The site on this target, a sigma-70 family RNA polymerase sigma factor from Ellagibacter, posed a problem of mixed chemistry. Its helices exposed aromatic and aliphatic side chains alongside several arginines, so a binder had to cover greasy surface while lying close to positive charge. The starting design was a helical minibinder of 66 residues.

Target sequence: MTYAATAYGSTVFRFAFTLLRSFHHAEDVYQETFLALHSSQQIFESDEHLRAWLLKVAGNRCRTIYREKQRHREDLIDPADFASIPITDGKTPGSEAPNVGGVWDIVDTLNNDQREAIYLFYVEGYSTEEIAKIVGVSNATIRTRLHRARAKIKQHLK

Starting binder sequence: MSEKEKAFLKSELKFALKALENDVEKAIAILDPFAYSIENEEDELDEETKELIRQVREALEKYASQ

Co-folded model of the target and the binder:
């Protein structure tokens, strides 16, 4: 845990924070990711293999947290008994803080899949093929996510 | 915001401001998770962090006006 946490701790934390938008949940993912590494018997071929593995583990945990939060809200809304109401989260585009006409509208336009792809591509510098392996989807899916993220950014910059 | 959160935000604003020199997508990726805190919790932040926010806002507005 010591060397890997020193070398990659901020990378793991920043990635988790980007996806979860919650300091406490990002701390939990950070700790769980490095605990998983400590428990792992996997042989890493390189530092880059280790880094990608850590991001894959962190990303999977982030998705589990999202599913748990969404399931909890759905348990409060029974579609068989009453009218369905869409689940909203203060951290989602549908319930963002009141917009005062600022440039920050540009910042908060991406969905979570787009945010994940653009972060790994532009901040961490991975290829689309490498991102596909980390995220567990096809290369074509990652290219589509990046294309749509760039389009949203371009639209709001104009 | 906790003191740890404030320190993290300040560090990430510096990172994003550097990215805004030539890579707006990178800057947006860094800033996106902080949009709520910047819009709603600025009063909790020190003067250095407020100045960084002002600089980031100005740089983003330059991009948006193109």
């Amino acid at each position: 845990m010591t060397y890997a946490a020193t070398a990659y701790g901020s990378t793991v934390f920043r990635f988790a924070f980007t996806l979860l938008r919650s300091f406490h949940h990002a701390e939990d993912v950070y700790q769980e990711t490095f605990l998983a590494l400590h428990s792992s018997q996997q042989i890493f071929e390189s530092d880059e293999h280790l880094r990608a593995w850590l991001l894959k583990v962190a990303g999977n945990r982030c998705r589990t947290i999202y599913r748990e939060k969404q399931r909890h809200r759905e348990d409060l809304i029974d579609p068989a008994d009453f009218a369905s109401i869409p689940i909203t989260d203060g951290k989602t585009p549908g319930s963002e803080a009141p917009n005062v006409g600022g440039v920050w509208d540009i910042v908060d336009t991406l969905n979570n899949d787009q945010r994940e792809a653009i972060y790994l591509f532009y901040v961490e510098g991975y290829s689309t093929e490498e991102i596909a392996k980390i995220v567990g989807v096809s290369n074509a899916t990652i290219r589509t996510r990046l294309h749509r993220a760039r389009a949203k950014i371009k639209q709001h910059l104009k | 915001m906790s003191e740890k959160e404030k320190a993290f935000l300040k560090s990430e604003l510096k990172f994003a401001l550097k990215a805004l020199e030539n890579d707006v997508e990178k800057a947006i990726a860094i800033l996106d998770p902080f949009a709520y805190s910047i819009e709603n919790e600025e009063d909790e932040l020190d003067e250095e962090t407020k100045e960084l926010i002002r600089q980031v806002r100005e740089a983003l507005e330059k991009y948006a006006s193109q």

Every structure and outcome described here was computed, and none was measured. Each trial applied swaps to the working design, the best binder found up to that point.

## Trial 1

Lys4→Arg with Pro33→Phe seemed to hurt predicted binding badly. Binder Lys4 had rested on target Phe23, and Pro33 on target Phe17 and Thr18. The variant could not be placed reliably, so crowding by the larger ring at position 33 remained a conjecture.

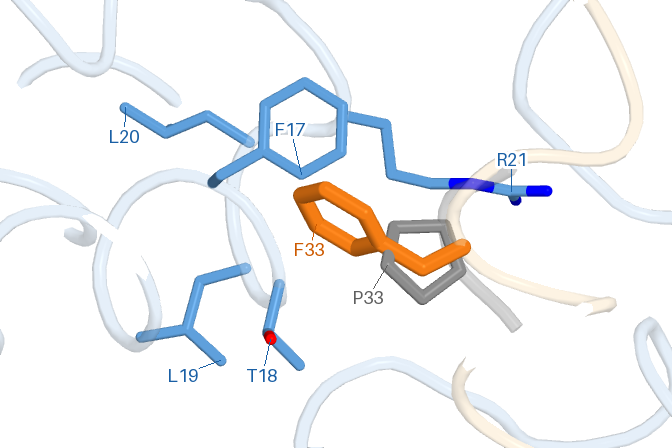
Pro33→Phe overlaid on the earlier pose near target Phe17 and Thr18, with the old side chain gray, the new one orange and target residues blue. Each close-up shows one of several predicted models, with close polar atoms joined by dashes; the text goes by what most predictions agree on, which may be fewer bonds.

## Trial 2

By the model's reckoning, Asp32→Asn, Pro33→Ser and Asn40→Gln made a far weaker binder. Asn32 hydrogen-bonded to target Arg21 and Arg115, and Ser33 to target Thr18, but the salt bridge to Arg115 was gone. Binder position 40 made no lasting contact. Neutral hydrogen bonds may have been poor substitutes for the charge pair.

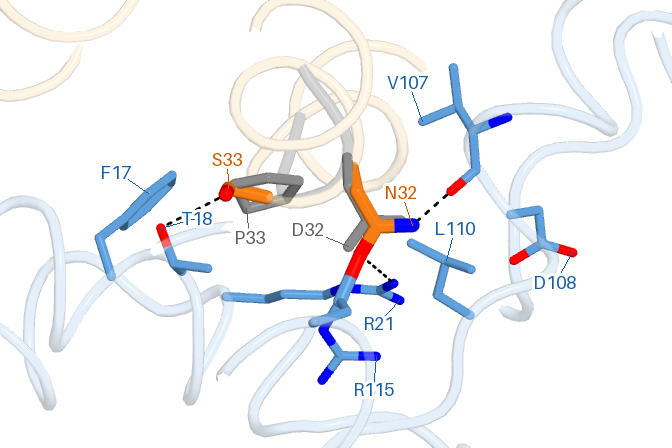
Asp32→Asn and Pro33→Ser with target Thr18, Arg21 and Arg115.

## Trial 3

The Tyr36→Asp and Ala64→Pro swaps severely compromised predicted affinity. Tyr36 had lacked a steady partner, while Ala64 had touched target Leu157. No dependable complex emerged, possibly because proline disturbed the end of the binder's third helix.

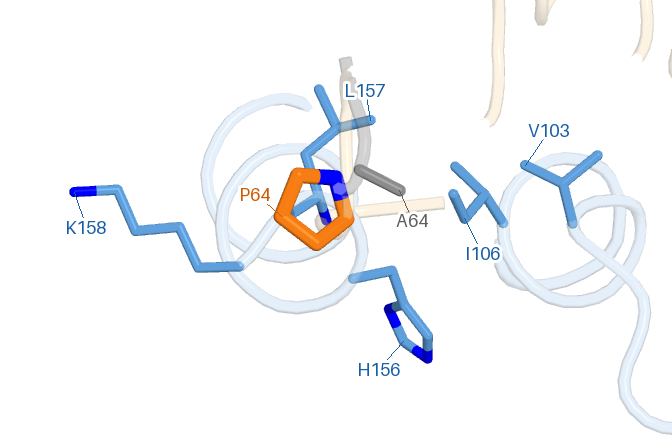
Ala64→Pro overlaid on the earlier pose near target Val103 and Leu157.

## Trial 4

Glu5→Lys, Phe15→Tyr and Phe34→Asp appeared very harmful to modelled binding. The original residues had met target Phe23, Arg14 with Val123, and Phe17, respectively. The variant's placement was uncertain, although trading an aromatic contact with Phe17 for a carboxylate was a plausible cost.

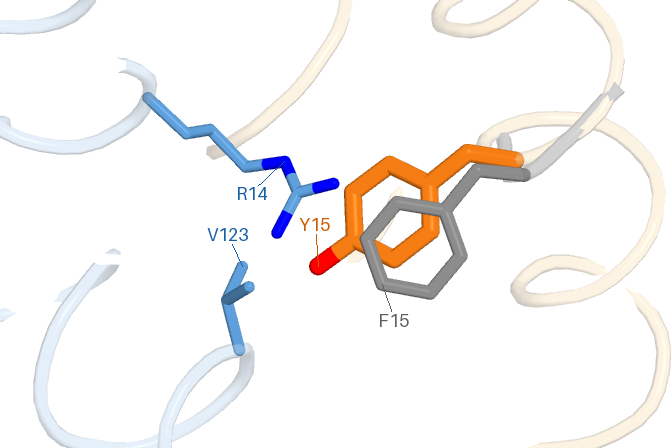
Phe15→Tyr overlaid on the earlier pose near target Arg14 and Val123.

## Trial 5

The Phe8→Tyr, Ile28→Glu and Asn40→Thr variant was computed to bind far more weakly than the working design. Phe8 had nestled among target Phe13, Phe17 and Phe23, and Ile28 against target Ile153. Both swaps brought polar groups to nonpolar contacts, but without a trustworthy structure the cause stayed open.

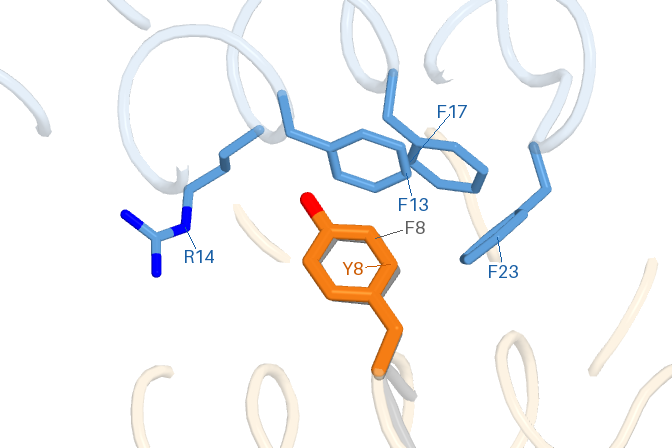
Phe8→Tyr overlaid on the earlier pose near target Phe13, Phe17 and Phe23.

## Trial 6

Phe15→Arg, Glu25→Ile and Val56→Ile boosted predicted affinity, and all three entered the working design. Ile25, in the second helix, met the same target residues as the glutamate (Ile118, Tyr122 and Ile153), and probably suited that greasy patch better. Ile56 stayed on target Trp104. Arg15 gave up target Val123 and lay near the like charge of target Arg14, which offered no obvious benefit. No single swap could be credited.

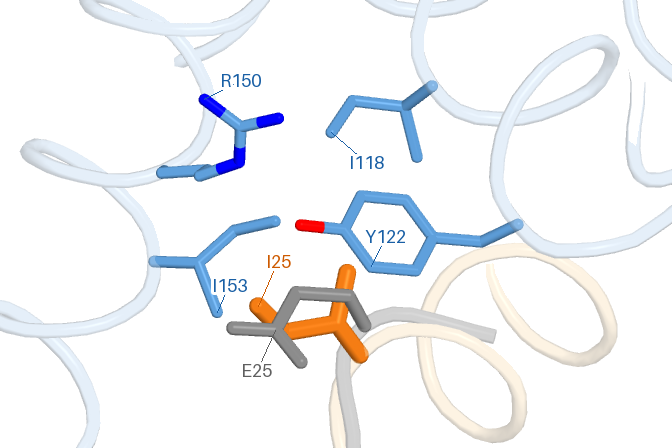
Glu25→Ile with target Ile118, Tyr122 and Ile153.

## Trial 7

Lys4→Arg, Asp32→Arg and Glu39→Asn seemed to damage predicted binding greatly. Arg4 preserved the contacts with target Phe23 and Glu27, while Asn39 left target Val100 and Trp104. Arg32 paired with target Asp108, but its positive charge now sat beside target Arg21 and Arg115, suggesting repulsion where a salt bridge had been.

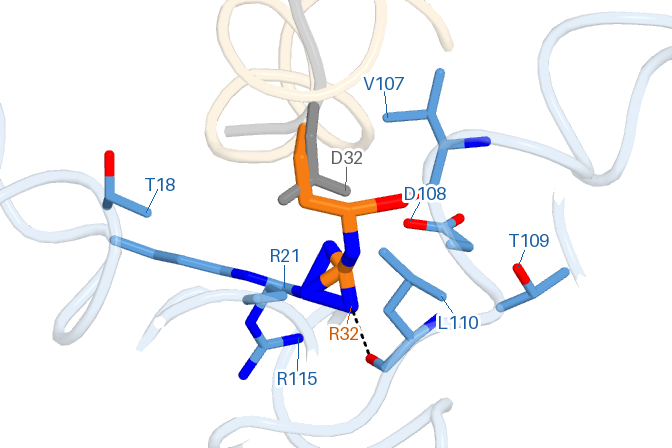
Asp32→Arg with target Arg21, Asp108 and Arg115.

## Trial 8

The model judged the Ile30→Leu, Asp32→Arg and Tyr36→Lys variant a much weaker binder. Leu30 still touched target Val123, whereas Lys36 lost the tyrosine's contact with target Pro98. Arg32 again reached target Asp108, apparently too small a return for sitting beside two target arginines.

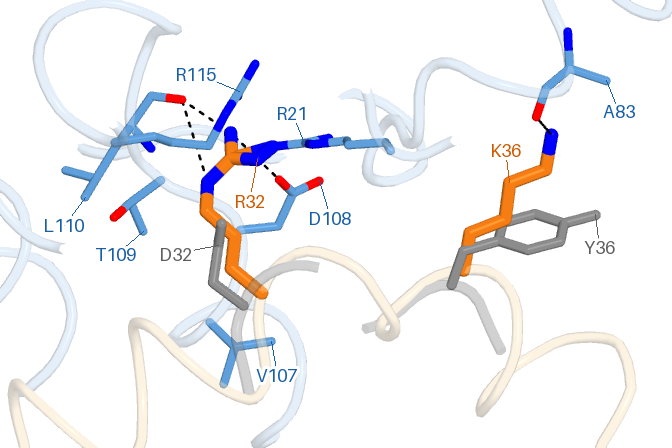
Asp32→Arg and Tyr36→Lys with target Arg21, Asp108 and Arg115.

## Trial 9

The Ile30→Leu and Asp32→Arg swaps sharply reduced expected affinity. The previous loss therefore had not required Lys36. Leu30 retained target Val123, while Arg32 faced target Arg21 and Arg115 with no salt bridge, making the charge reversal the likelier cause. Binder Ile28 and Ala64 also slipped off target Leu157.

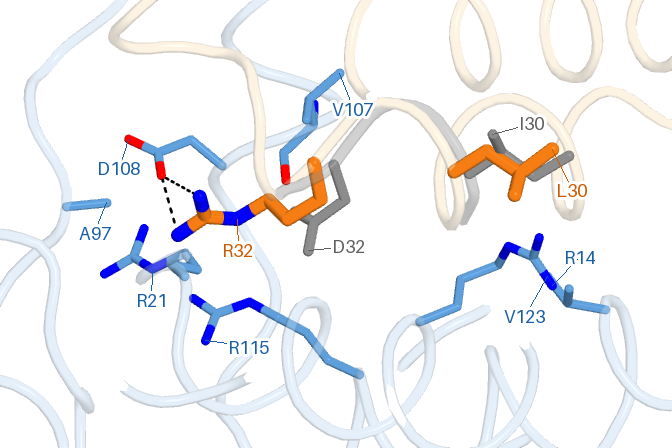
Asp32→Arg and Ile30→Leu with target Arg21, Arg115 and Val123.

## Trial 10

Asp32→Arg, Phe34→His and Glu39→Asn seemed to hurt computed binding, though less than the earlier Arg32 combinations. His34 remained on target Phe17, and Asn39 kept target Val100 but lost Trp104. Arg32 bridged to target Asp108 and lay near Arg21 but no longer near Arg115, which may have softened the penalty.

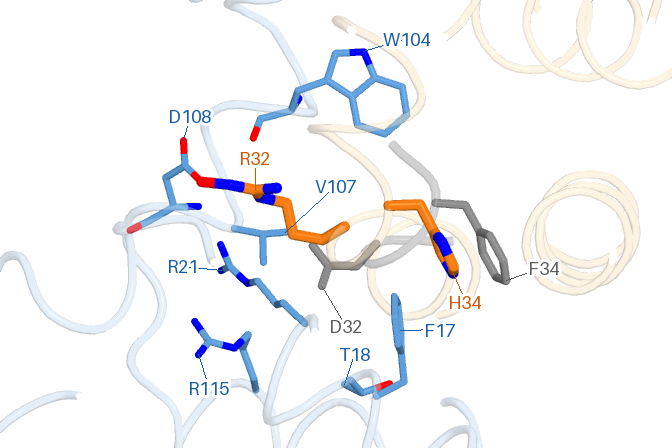
Asp32→Arg and Phe34→His with target Phe17, Arg21 and Asp108.

## Trial 11

With Phe8→Ile, Ile25→Phe and Glu61→Met, the binder was predicted to be far weaker. Ile8 held target Phe13 and Phe23 but no longer reached Arg14 or Phe17. Phe25 left target Ile118 and extended to Arg150 and Lys154, perhaps being too bulky for the original fit. Binder position 61 had no stable partner in either form.

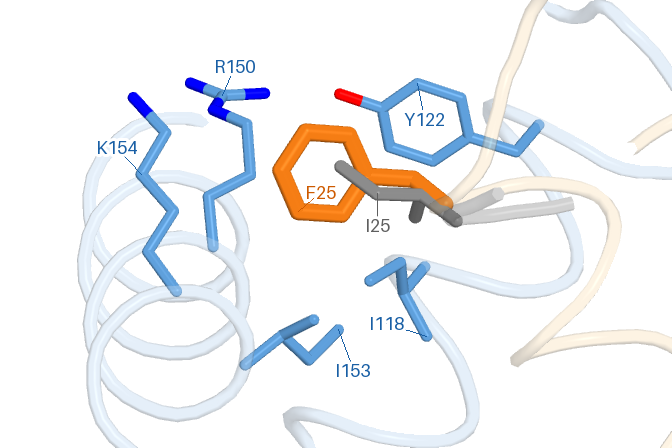
Ile25→Phe with target Ile118, Tyr122, Arg150 and Lys154.

## Trial 12

Asp32→Arg and Tyr36→Lys heavily compromised modelled affinity. Lys36 gave up target Pro98 and only grazed Arg21. Arg32 gained hydrogen bonds to the target backbone at Val107 and Leu110 and a salt bridge to Asp108, yet it still lay beside both target arginines. Added polar contacts again failed to rescue the design.

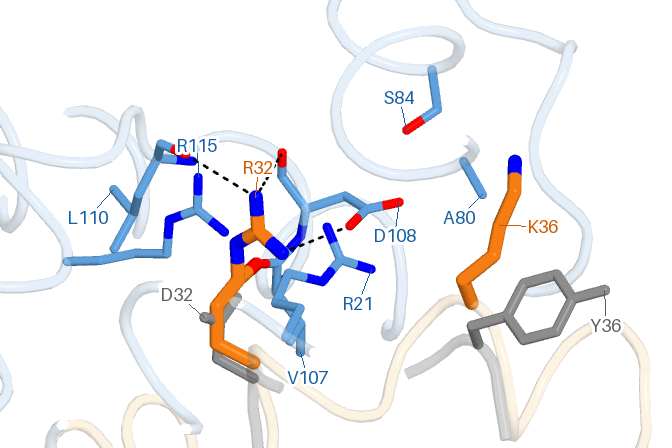
Asp32→Arg and Tyr36→Lys with target Arg21, Val107, Asp108 and Arg115.

## Trial 13

Ile28→Val with Phe34→Tyr appeared to weaken predicted binding. The shorter Val28 kept target Ile106 and Ile153 but lost Leu157, while Tyr34 stayed against target Phe17. Either the reduced nonpolar coverage or the added hydroxyl could have been responsible.

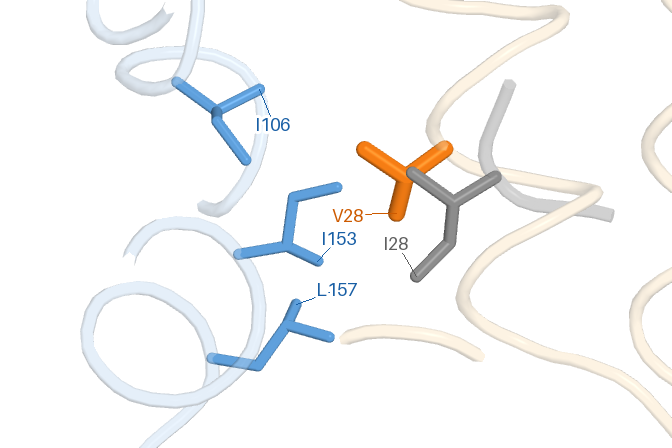
Ile28→Val with target Ile106, Ile153 and Leu157.

## Trial 14

By the model's estimate, Phe8→Met, Lys26→Arg and Leu60→Asn gave a much poorer binder. Phe8 had occupied the target's phenylalanine cluster, Lys26 had lain along target Tyr122 and Val123, and Leu60 had covered target Val103 and Trp104. With all three binder helices altered and no credible bound arrangement, the loss could not be apportioned.

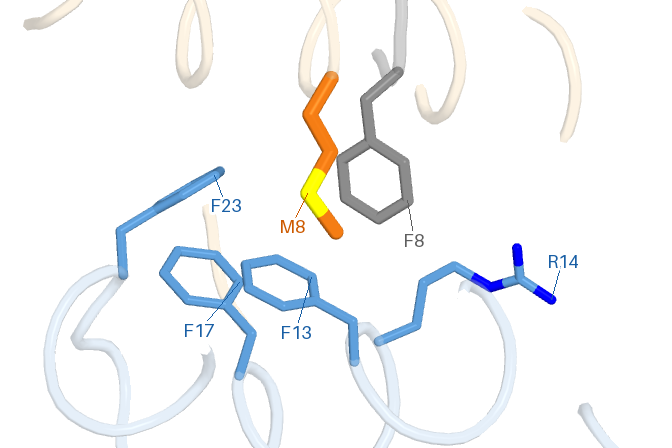
Phe8→Met with target Phe13, Phe17 and Phe23.

## Trial 15

The Lys4→Arg and Glu39→Asn swaps spared predicted affinity, leaving it about level, and were not carried forward. Arg4 reproduced the lysine's packing against target Phe23 and its salt bridge to Glu27. Asn39 still touched target Trp104, though without the hydrogen bond or the Val100 contact. Trial 7 had differed only by Asp32→Arg, which tied its large loss to that swap.

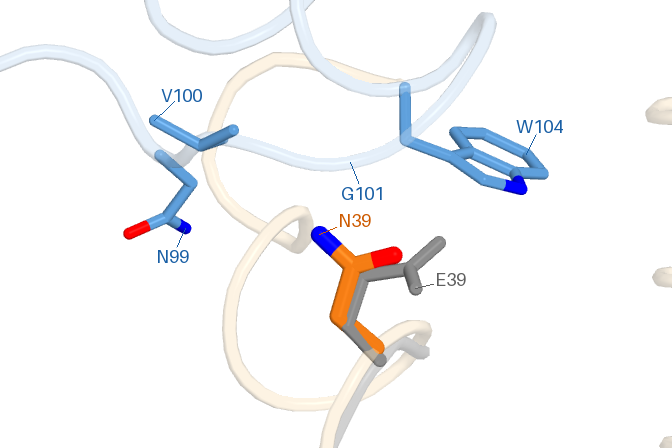
Glu39→Asn with target Val100 and Trp104.

## Trial 16

Asp32→Glu with Phe34→His seemed to help modelled binding, and both joined the working design. Glu32 preserved the contact with target Val107 and the salt bridge to Arg115, and His34 kept a ring against target Phe17. The longer acid may have reached its partner more comfortably, but the unchanged contacts did not explain the gain, and neither swap was tested alone.

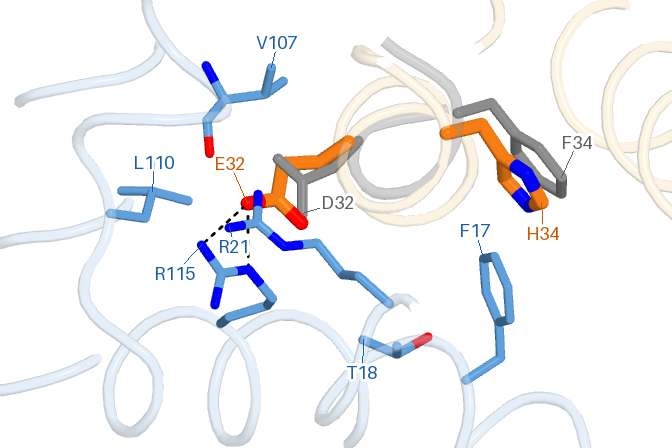
Asp32→Glu and Phe34→His with target Phe17, Val107 and Arg115.

## Trial 17

The Ile25→Thr and Pro33→Ile variant was computed to be far weaker than the working design. Thr25 retained target Ile118 and Tyr122 but lost Arg150 and Ile153, consistent with a side chain too small and polar for the patch. Ile33 spread beyond target Phe17 and Thr18 to Arg21 and Arg115, possibly crowding binder Glu32, which acquired new contacts with the target backbone.

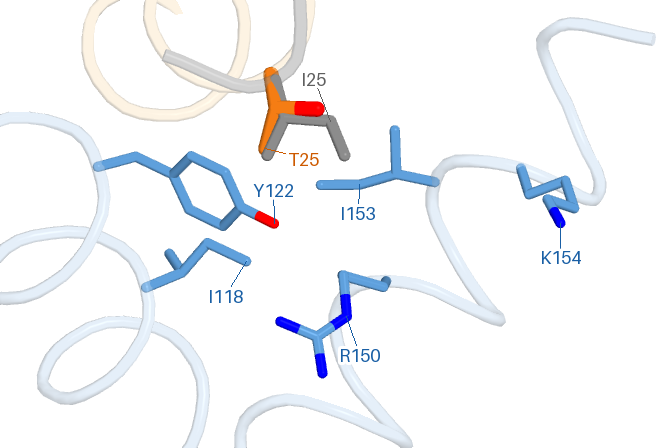
Ile25→Thr with target Ile118, Tyr122, Arg150 and Ile153.

## Trial 18

Phe8→Val, Arg15→Phe and Arg57→Tyr greatly lowered expected affinity. Phe15 recovered target Val123, and Tyr57 added a hydrogen bond to target Trp104, although binder Leu60 lost that tryptophan. Val8, like Ile8 earlier, fell short of target Arg14 and Phe17, making the missing ring the leading suspect.

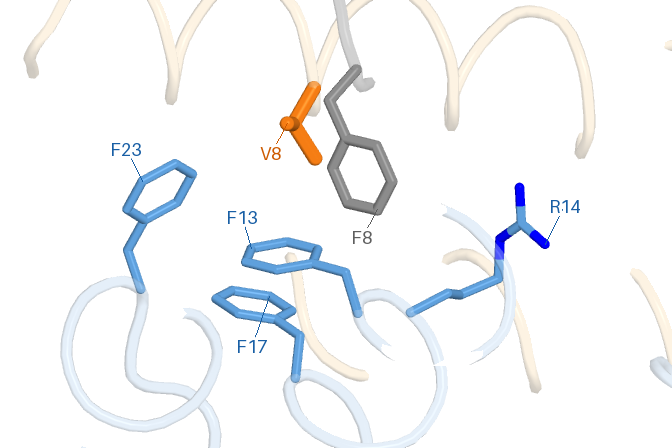
Phe8→Val with target Phe13, Arg14, Phe17 and Phe23.

## Trial 19

Tyr36→Asp, Tyr63→Ile and Ala64→Met appeared to impair predicted binding severely. Tyr36 had by now come to lean on target Lys91 and hydrogen-bond to its backbone, and Asp36 did neither. Ile63 only brushed target Leu157, while Met64 maintained that contact. Removing either tyrosine could have contributed.

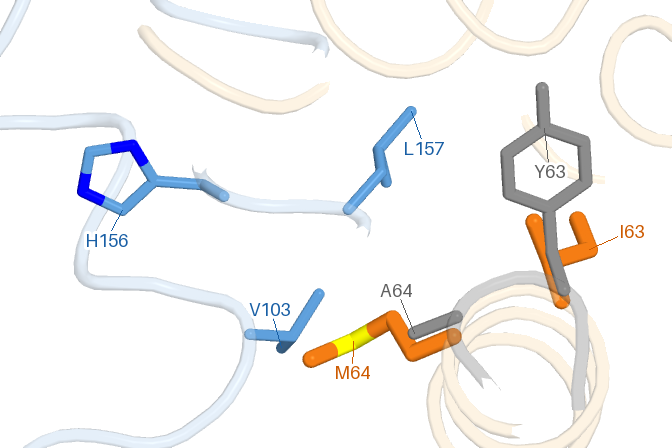
Ala64→Met and Tyr63→Ile with target Val103, His156 and Leu157.

## The resulting design

The best design was that of trial 16, which was predicted to bind far better than the start and had a confidently modelled interface. It carried Phe15→Arg, Glu25→Ile, Asp32→Glu, Phe34→His and Val56→Ile.

Final binder sequence: MSEKEKAFLKSELKRALKALENDVIKAIAILEPHAYSIENEEDELDEETKELIRQIREALEKYASQ

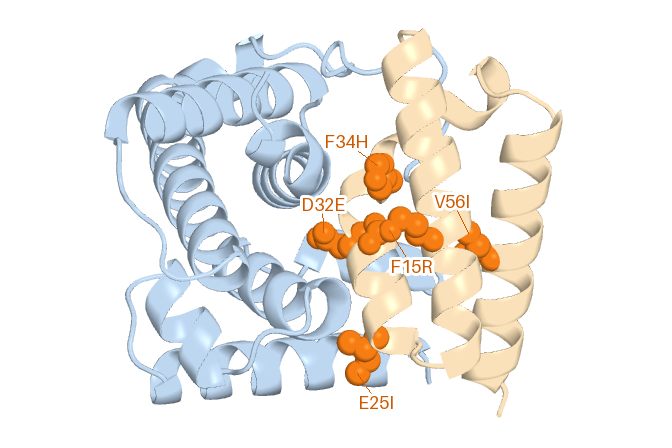
The whole final complex, with the target pale blue, the binder pale orange and side chains that differ from the start as orange spheres.

The predictions favored broad nonpolar coverage combined with an acid at binder position 32, paired with target Arg115. Glutamate filled that role in the best design, and every variant with arginine or asparagine there fared worse. They also favored phenylalanine at position 8 for the target's phenylalanine cluster, isoleucine at 25 for target Ile118, Tyr122 and Ile153, and isoleucine at 28 beside it. Binder Pro33 and His34 covered target Phe17, binder Leu31, Ile38, Ile56 and Leu60 surrounded target Trp104, and binder Tyr36 and Tyr63 reached target Lys91 and Leu157, respectively. Binder positions 4 and 39 tolerated arginine and asparagine together.

The clearest thing to avoid was positive charge at binder position 32, even when it brought new hydrogen bonds or a salt bridge. Less certainly, because the swaps came in groups, the predictions disfavored replacing Phe8 or Pro33, removing Tyr36, shortening or charging Ile28, and making position 25 either polar or bulkier.